The target was a LuxR C-terminal-related transcriptional regulator from the Vibrio harveyi group.

Target sequence: KVCQGLSAIIKGDNWLSRKLLDQLVNYYKGKESNNVVDPAIEVELTRREIQVLKMLKEGGSNMEIADSLFISEHTIKSHLYNIFRKLEVKNRTQATSWAKRNL

Starting nanobody, numbered sequentially: QVQLQESGGGLVQAGGSLRLSCAASGNINDDWLFGWYRQAPGKEREFVAGIDRVNPDLADSVKGRFTISRDNAKNTVYLQMNSLKPEDTAVYYCAAFDLRTRQKYWGQGTQVTVSS

Folding the sequences together gives this model.
């Protein structure tokens, strides 16, 4: 059963999306751990990036998030850039939608 | 209920150092966020430094001169301030944030005065 998910990845059709591939890997890990797979681990979000996403879910501006998380405005922008890259989203609205579905 | 008490402020000559402490009391755990802000007379409060469980962040104006750390066993956050300049003169406030409840807490502030 563990090998079935890896087998699908190894057979390696390029049509598999990165998100679908991540879901297949996490199905394998979920069976091994006996727990629901954490979507934030699937996309390799850091603890700090998860905190930012949770604040985005609540509708905060960059300045409001930075003030709440005790980080600089430069740092919040850096986190958002990395979040957008890791989630493969284009903008804040899409990142917020991801956070509402997964966090 | 969480209370924050700053200490370590005072008068220091330019180029000197001070270490501020912020002792937190109440129902606090390692997942709380802590930060330092400062407010000079006639100016807006500004971010100085913050720290989550392990990772510090510093405002550009103090990077390389200040460091922030925490001792979770003592529920205490420190701001080490080196190479102090007169423009660092301000009241320094400790702040804490509970991500779960969205409650923010402020200390009463400690004065730092840097003479030329």

All structures and outcomes here were computed from predicted binding interfaces, not measured.

According to the prediction, the first candidate, F34->I/D52->Q, made the binder far worse at holding the target. Binder D52 had formed a salt bridge with target R48, which neutral glutamine cannot do, while F34 only grazed target F70. No reliable binding pose emerged, so lost charge pairing was only a possible cause.

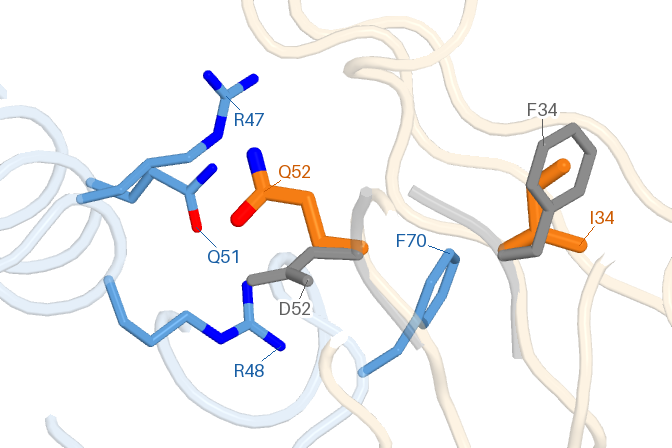
D52->Q and F34->I near target R47, R48, Q51 and F70, with old side chains gray, new ones orange and target residues blue. Throughout, dashed lines are the polar contacts of just the one model drawn; the text goes by what most predictions agree on, which may be fewer bonds.

The F97->R/R102->I mutations boosted predicted affinity. Binder F97 had rested against target S68 and F70; arginine kept the F70 contact and paired with target D13. Binder position 102 traded a salt bridge with target E58 for hydrophobic contact with target L21. The pose shifted, bringing binder K104 to D13 too and separating binder D31 from target R47, so neither mutation could take sole credit. This became the parent sequence.

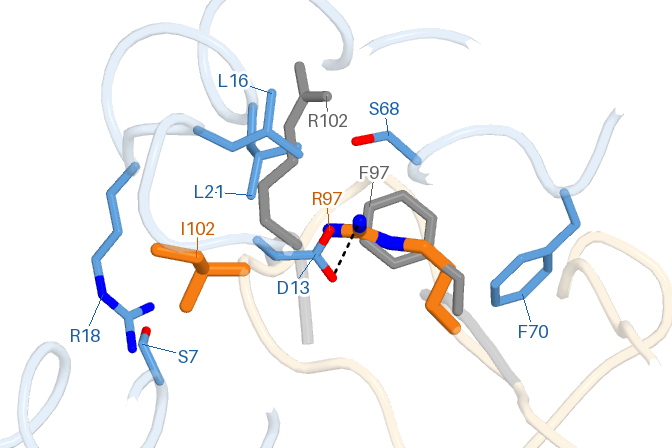
R102->I and F97->R with target D13, L21, S68 and F70.

For the F34->D/D57->I candidate, binding probably deteriorated sharply, and the complex could not be modelled with confidence. Binder D57 had hydrogen-bonded to target S72 and T75, which an isoleucine side chain cannot do. Putting a charge at binder position 34, likely part of the nanobody's core, may also have hurt.

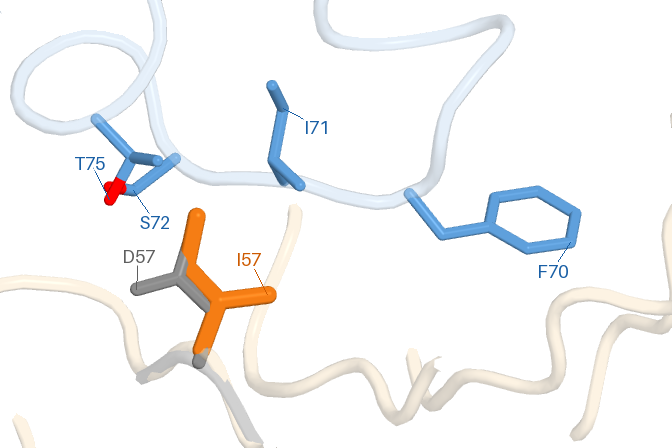
D57->I beside target F70, I71, S72 and T75.

F34->M/G50->F/I51->E/L99->M was predicted to leave the binder with a much poorer hold. Binder L99 had lain against target Q51 and L69, while the other three only brushed target F70. A ring replacing glycine may have crowded that spot, but there was no dependable pose to check.

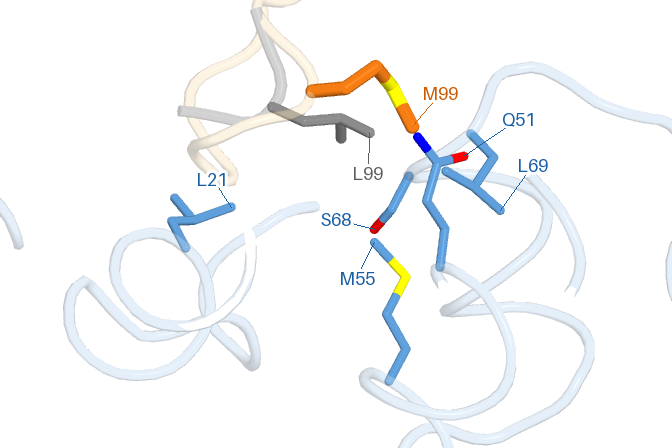
L99->M with target Q51, M55 and L69.

The N29->H/R53->L/A96->G/R97->F mutations raised computed affinity, giving a new parent sequence. The pose moved again: both salt bridges to target D13 disappeared, and the restored binder F97 settled against target M55, S68 and F70. Binder L53 leaned on target R47, where the former arginine had made no steady contact and may have been repelled. Binder D52 also gained a hydrogen bond to target Q51. Binder positions 29 and 96 had little or no contact before or after, and no individual contribution could be separated out.

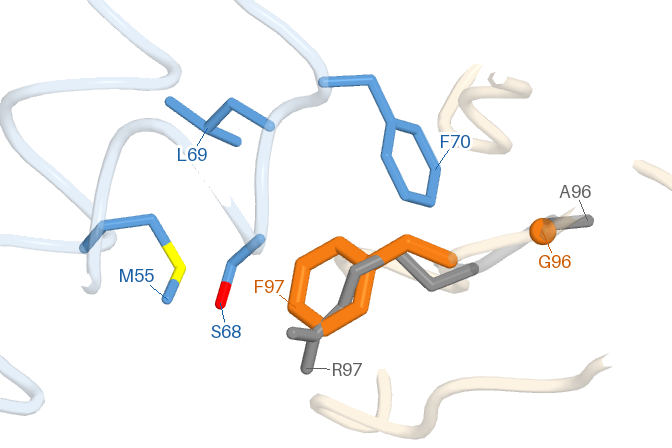
R97->F and A96->G near target M55, S68, L69 and F70.

With F34->I/G35->A/D57->E/G96->K, binding probably weakened greatly, and no convincing pose was found. Glutamate kept the charge of binder D57, but its extra length may have spoiled the hydrogen bonds to target S72 and T75. Both replaced glycines had bordered target F70, so added bulk was another suspect.

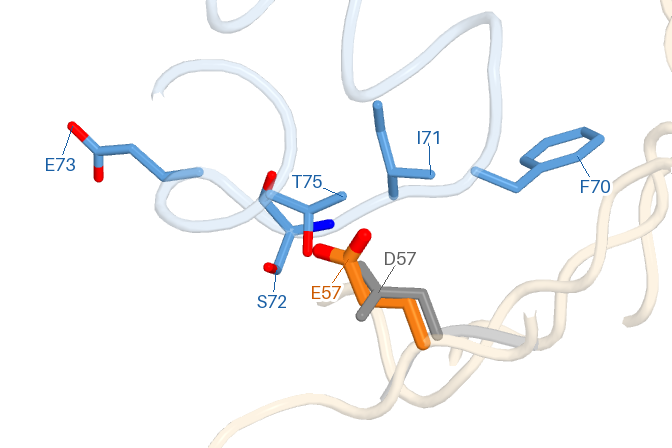
D57->E next to target I71, S72, E73 and T75.

In the prediction, D52->Q/A95->L/G96->I/F97->W made the binder far less able to hold the target. Binder A95 and F97 had both touched target F70, and enlarging them may have left its ring too little room. The salt bridge from binder D52 to target R48 was also no longer possible. The new contacts could not be established.

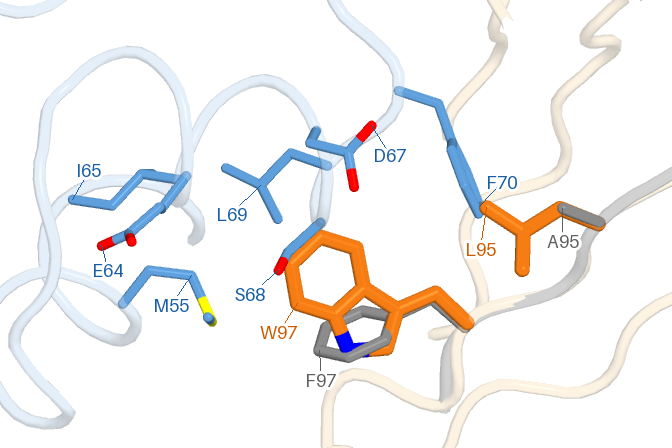
F97->W and A95->L among target M55, D67, S68, L69 and F70.

The D52->G/G96->R/F97->Y/L99->M mutations severely compromised expected affinity and left the pose uncertain. Glycine removed the side chain that had engaged target R48 and Q51, while tyrosine added a hydroxyl to a ring lying against target M55 and F70. Either could have mattered, as could the bulky arginine or the loss of leucine's fit against target Q51, K54 and M55.

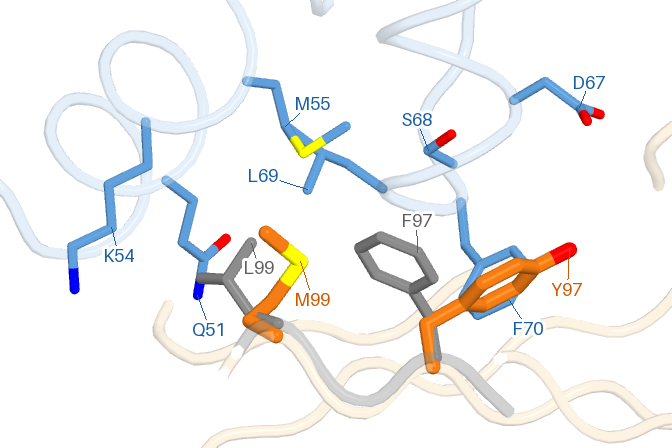
L99->M and F97->Y with target Q51, K54, M55, S68 and F70.

For D31->P/L33->E/D57->W/L58->N, binding probably fell off steeply. Binder L33 had covered target L69 and F70, an oily surface poorly suited to glutamate, and tryptophan could hardly reproduce the hydrogen bonds from binder D57 to target S72 and T75. Without a trustworthy pose, both explanations remained inferences.

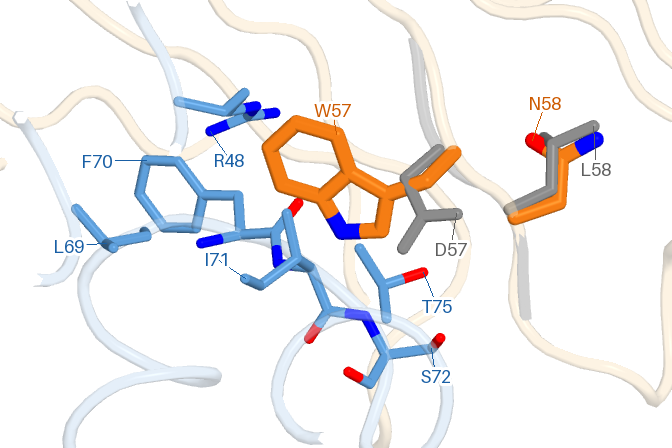
D57->W and L58->N near target F70, I71, S72 and T75.

According to the prediction, W32->I/G96->A/L99->I/Q103->E made the binder better at holding the target, and it became the parent sequence. Binder I99 kept leucine's contacts with target Q51 and M55 but not K54. The restored A96 skimmed target F70 as glycine had, and binder positions 32 and 103 had no steady contact before or after. The contacts did not explain this gain.

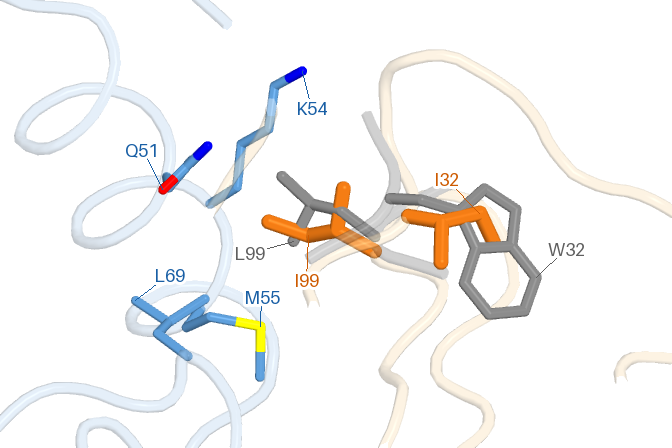
L99->I and W32->I with target Q51, K54, M55 and L69.

The N55->Q/I102->K mutations cut predicted affinity heavily. Binder Q55 kept a backbone hydrogen bond to target R48 but lost asparagine's packing there. Binder I102 had by now been resting on target E58, and lysine replaced that contact with a salt bridge. Binder D30 and D31 picked up target R47, but D52 lost its hydrogen bond to target Q51 and I99 left target M55. The new charge pairs apparently did not make up for the lost fit.

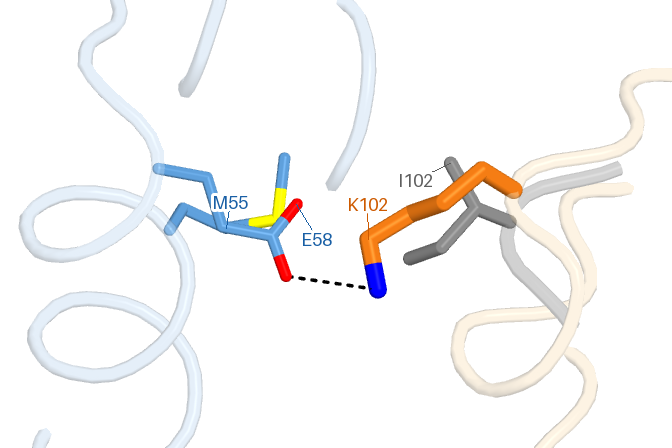
I102->K beside target M55 and E58.

For the G35->R/L53->V candidate, binding probably became much weaker, with no credible pose. Binder G35 had sat at the edge of target F70, where arginine may not have fitted. Valine, being shorter than leucine, may also have fallen short of target R47.

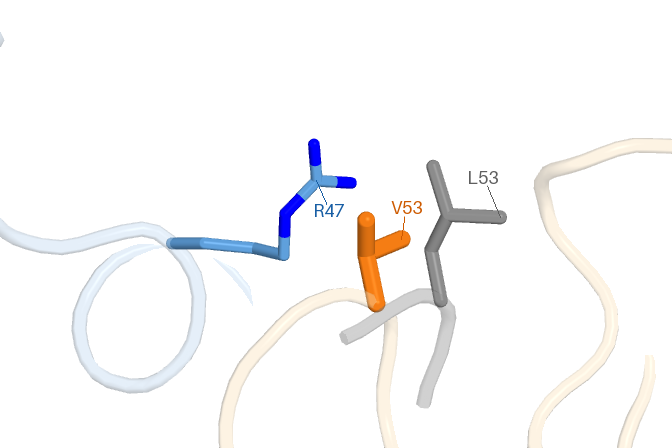
L53->V next to target R47.

G50->R/N55->D/A96->M/I99->Y gave the binder a far poorer predicted grip and no well-defined placement. Small binder residues bordering target F70 became large ones, and a ring replaced the isoleucine against target Q51 and M55, so crowding was plausible. Aspartate in place of binder N55 might have suited neighbouring target R48, but any benefit was hidden.

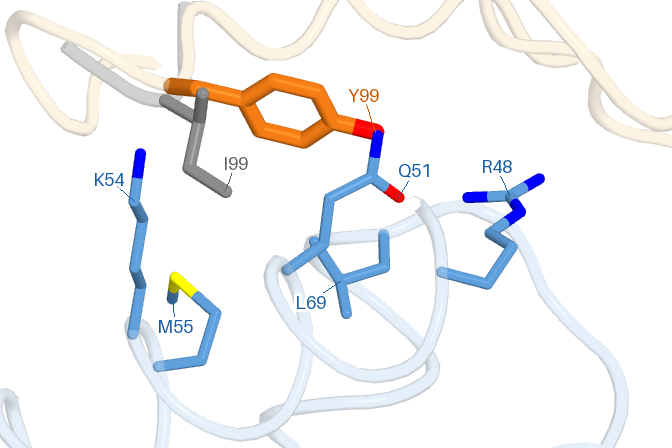
I99->Y among target Q51, K54, M55 and L69.

The F34->D/G35->R/N55->Y/L58->F mutations greatly reduced modelled affinity. They put two charges into the binder near target F70, swapped the compact asparagine on target R48 for a ring, and enlarged a residue grazing target S72. The pose was too uncertain to show which mattered.

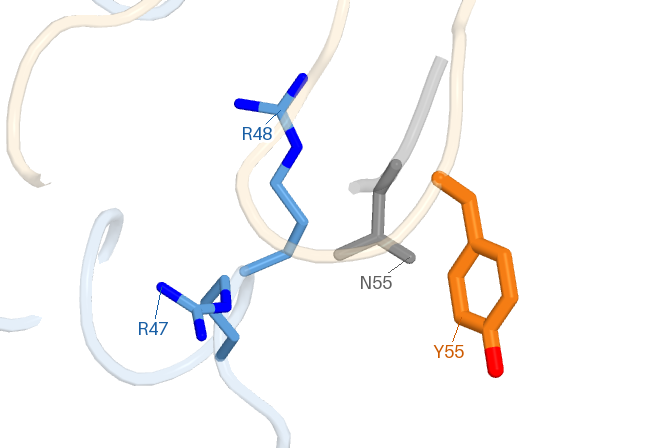
N55->Y beside target R47 and R48.

With L33->Y/F34->Y/G35->I/I51->D, binding probably suffered badly, and no reliable complex emerged. Binder L33 had fitted against target L69 and F70, with G35 also near F70, so larger side chains may have obstructed that ring. Binder I51 had hardly met target R48, and aspartate there may instead have disturbed the nanobody's fold.

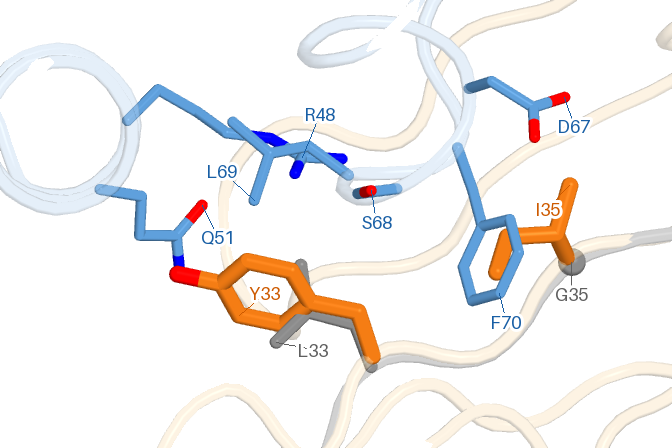
L33->Y and G35->I near target S68, L69 and F70.

As computed, L58->F/I102->T made the binder much worse at holding the target. Binder position 58 still only brushed target S72, while the smaller threonine lost isoleucine's contact with target E58. Binder D30, D31 and D52 gained polar contacts with target R47, but hydrogen bonds to target Q51 and R48 vanished, as did binder I99's packing on target M55. This resembled the trade seen with N55->Q/I102->K and suggested that I102 helped seat the binder, though neither candidate isolated it.

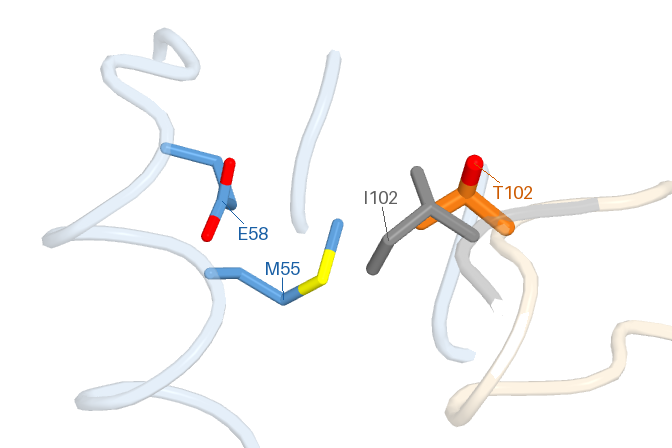
I102->T with target M55 and E58.

The G50->K/I51->V/F97->L/I99->M mutations strongly compromised predicted affinity, leaving the pose unresolved. Binder F97 had spanned target M55, S68, L69 and F70, a surface leucine would likely cover less well, and flexible methionine replaced the isoleucine on target Q51 and M55. Lysine also added bulk and positive charge near target R48.

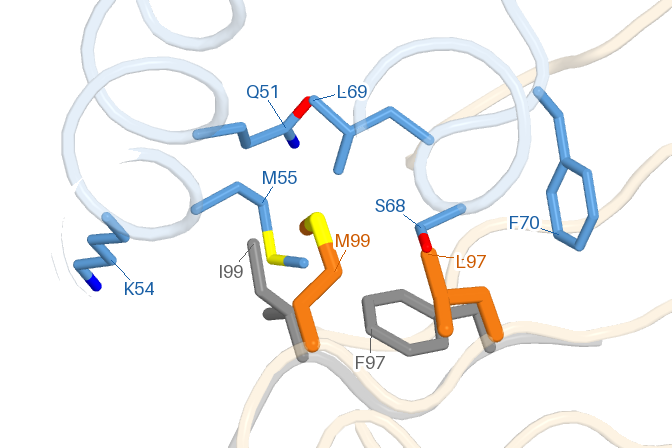
F97->L and I99->M among target Q51, M55, S68, L69 and F70.

The best design was the parent sequence reached with W32->I/G96->A/L99->I/Q103->E. Its net changes from the start were N29->H/W32->I/R53->L/L99->I/R102->I/Q103->E, and it was predicted to bind far better, with a confidently modelled interface.

Final sequence: QVQLQESGGGLVQAGGSLRLSCAASGNIHDDILFGWYRQAPGKEREFVAGIDLVNPDLADSVKGRFTISRDNAKNTVYLQMNSLKPEDTAVYYCAAFDIRTIEKYWGQGTQVTVSS

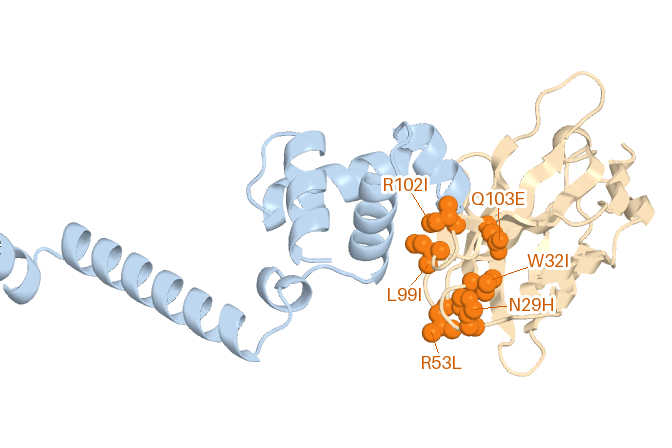
The final complex, with the target pale blue, the binder pale orange and side chains that differ from the start as orange spheres.

Overall, the predictions favored a binder that surrounded target F70 with mostly hydrophobic and aromatic side chains: L33, Y37, F47, A95 and F97, plus K104. Polar anchors flanked that patch. Binder Y37, R45 and K104 held target D67, binder D57 hydrogen-bonded to target S72 and T75, and binder D52 and N55 engaged target R48. At the edges, the favored design used aliphatic residues, with L53 on target R47, I99 on target Q51 and M55, and I102 on target E58.

The predictions disfavored candidates that replaced binder D52, D57 or F34, enlarged G35 or G50, or exchanged I102 for a polar residue, even one that formed a salt bridge. Since every candidate carried several mutations, these were recurring patterns rather than effects of single residues.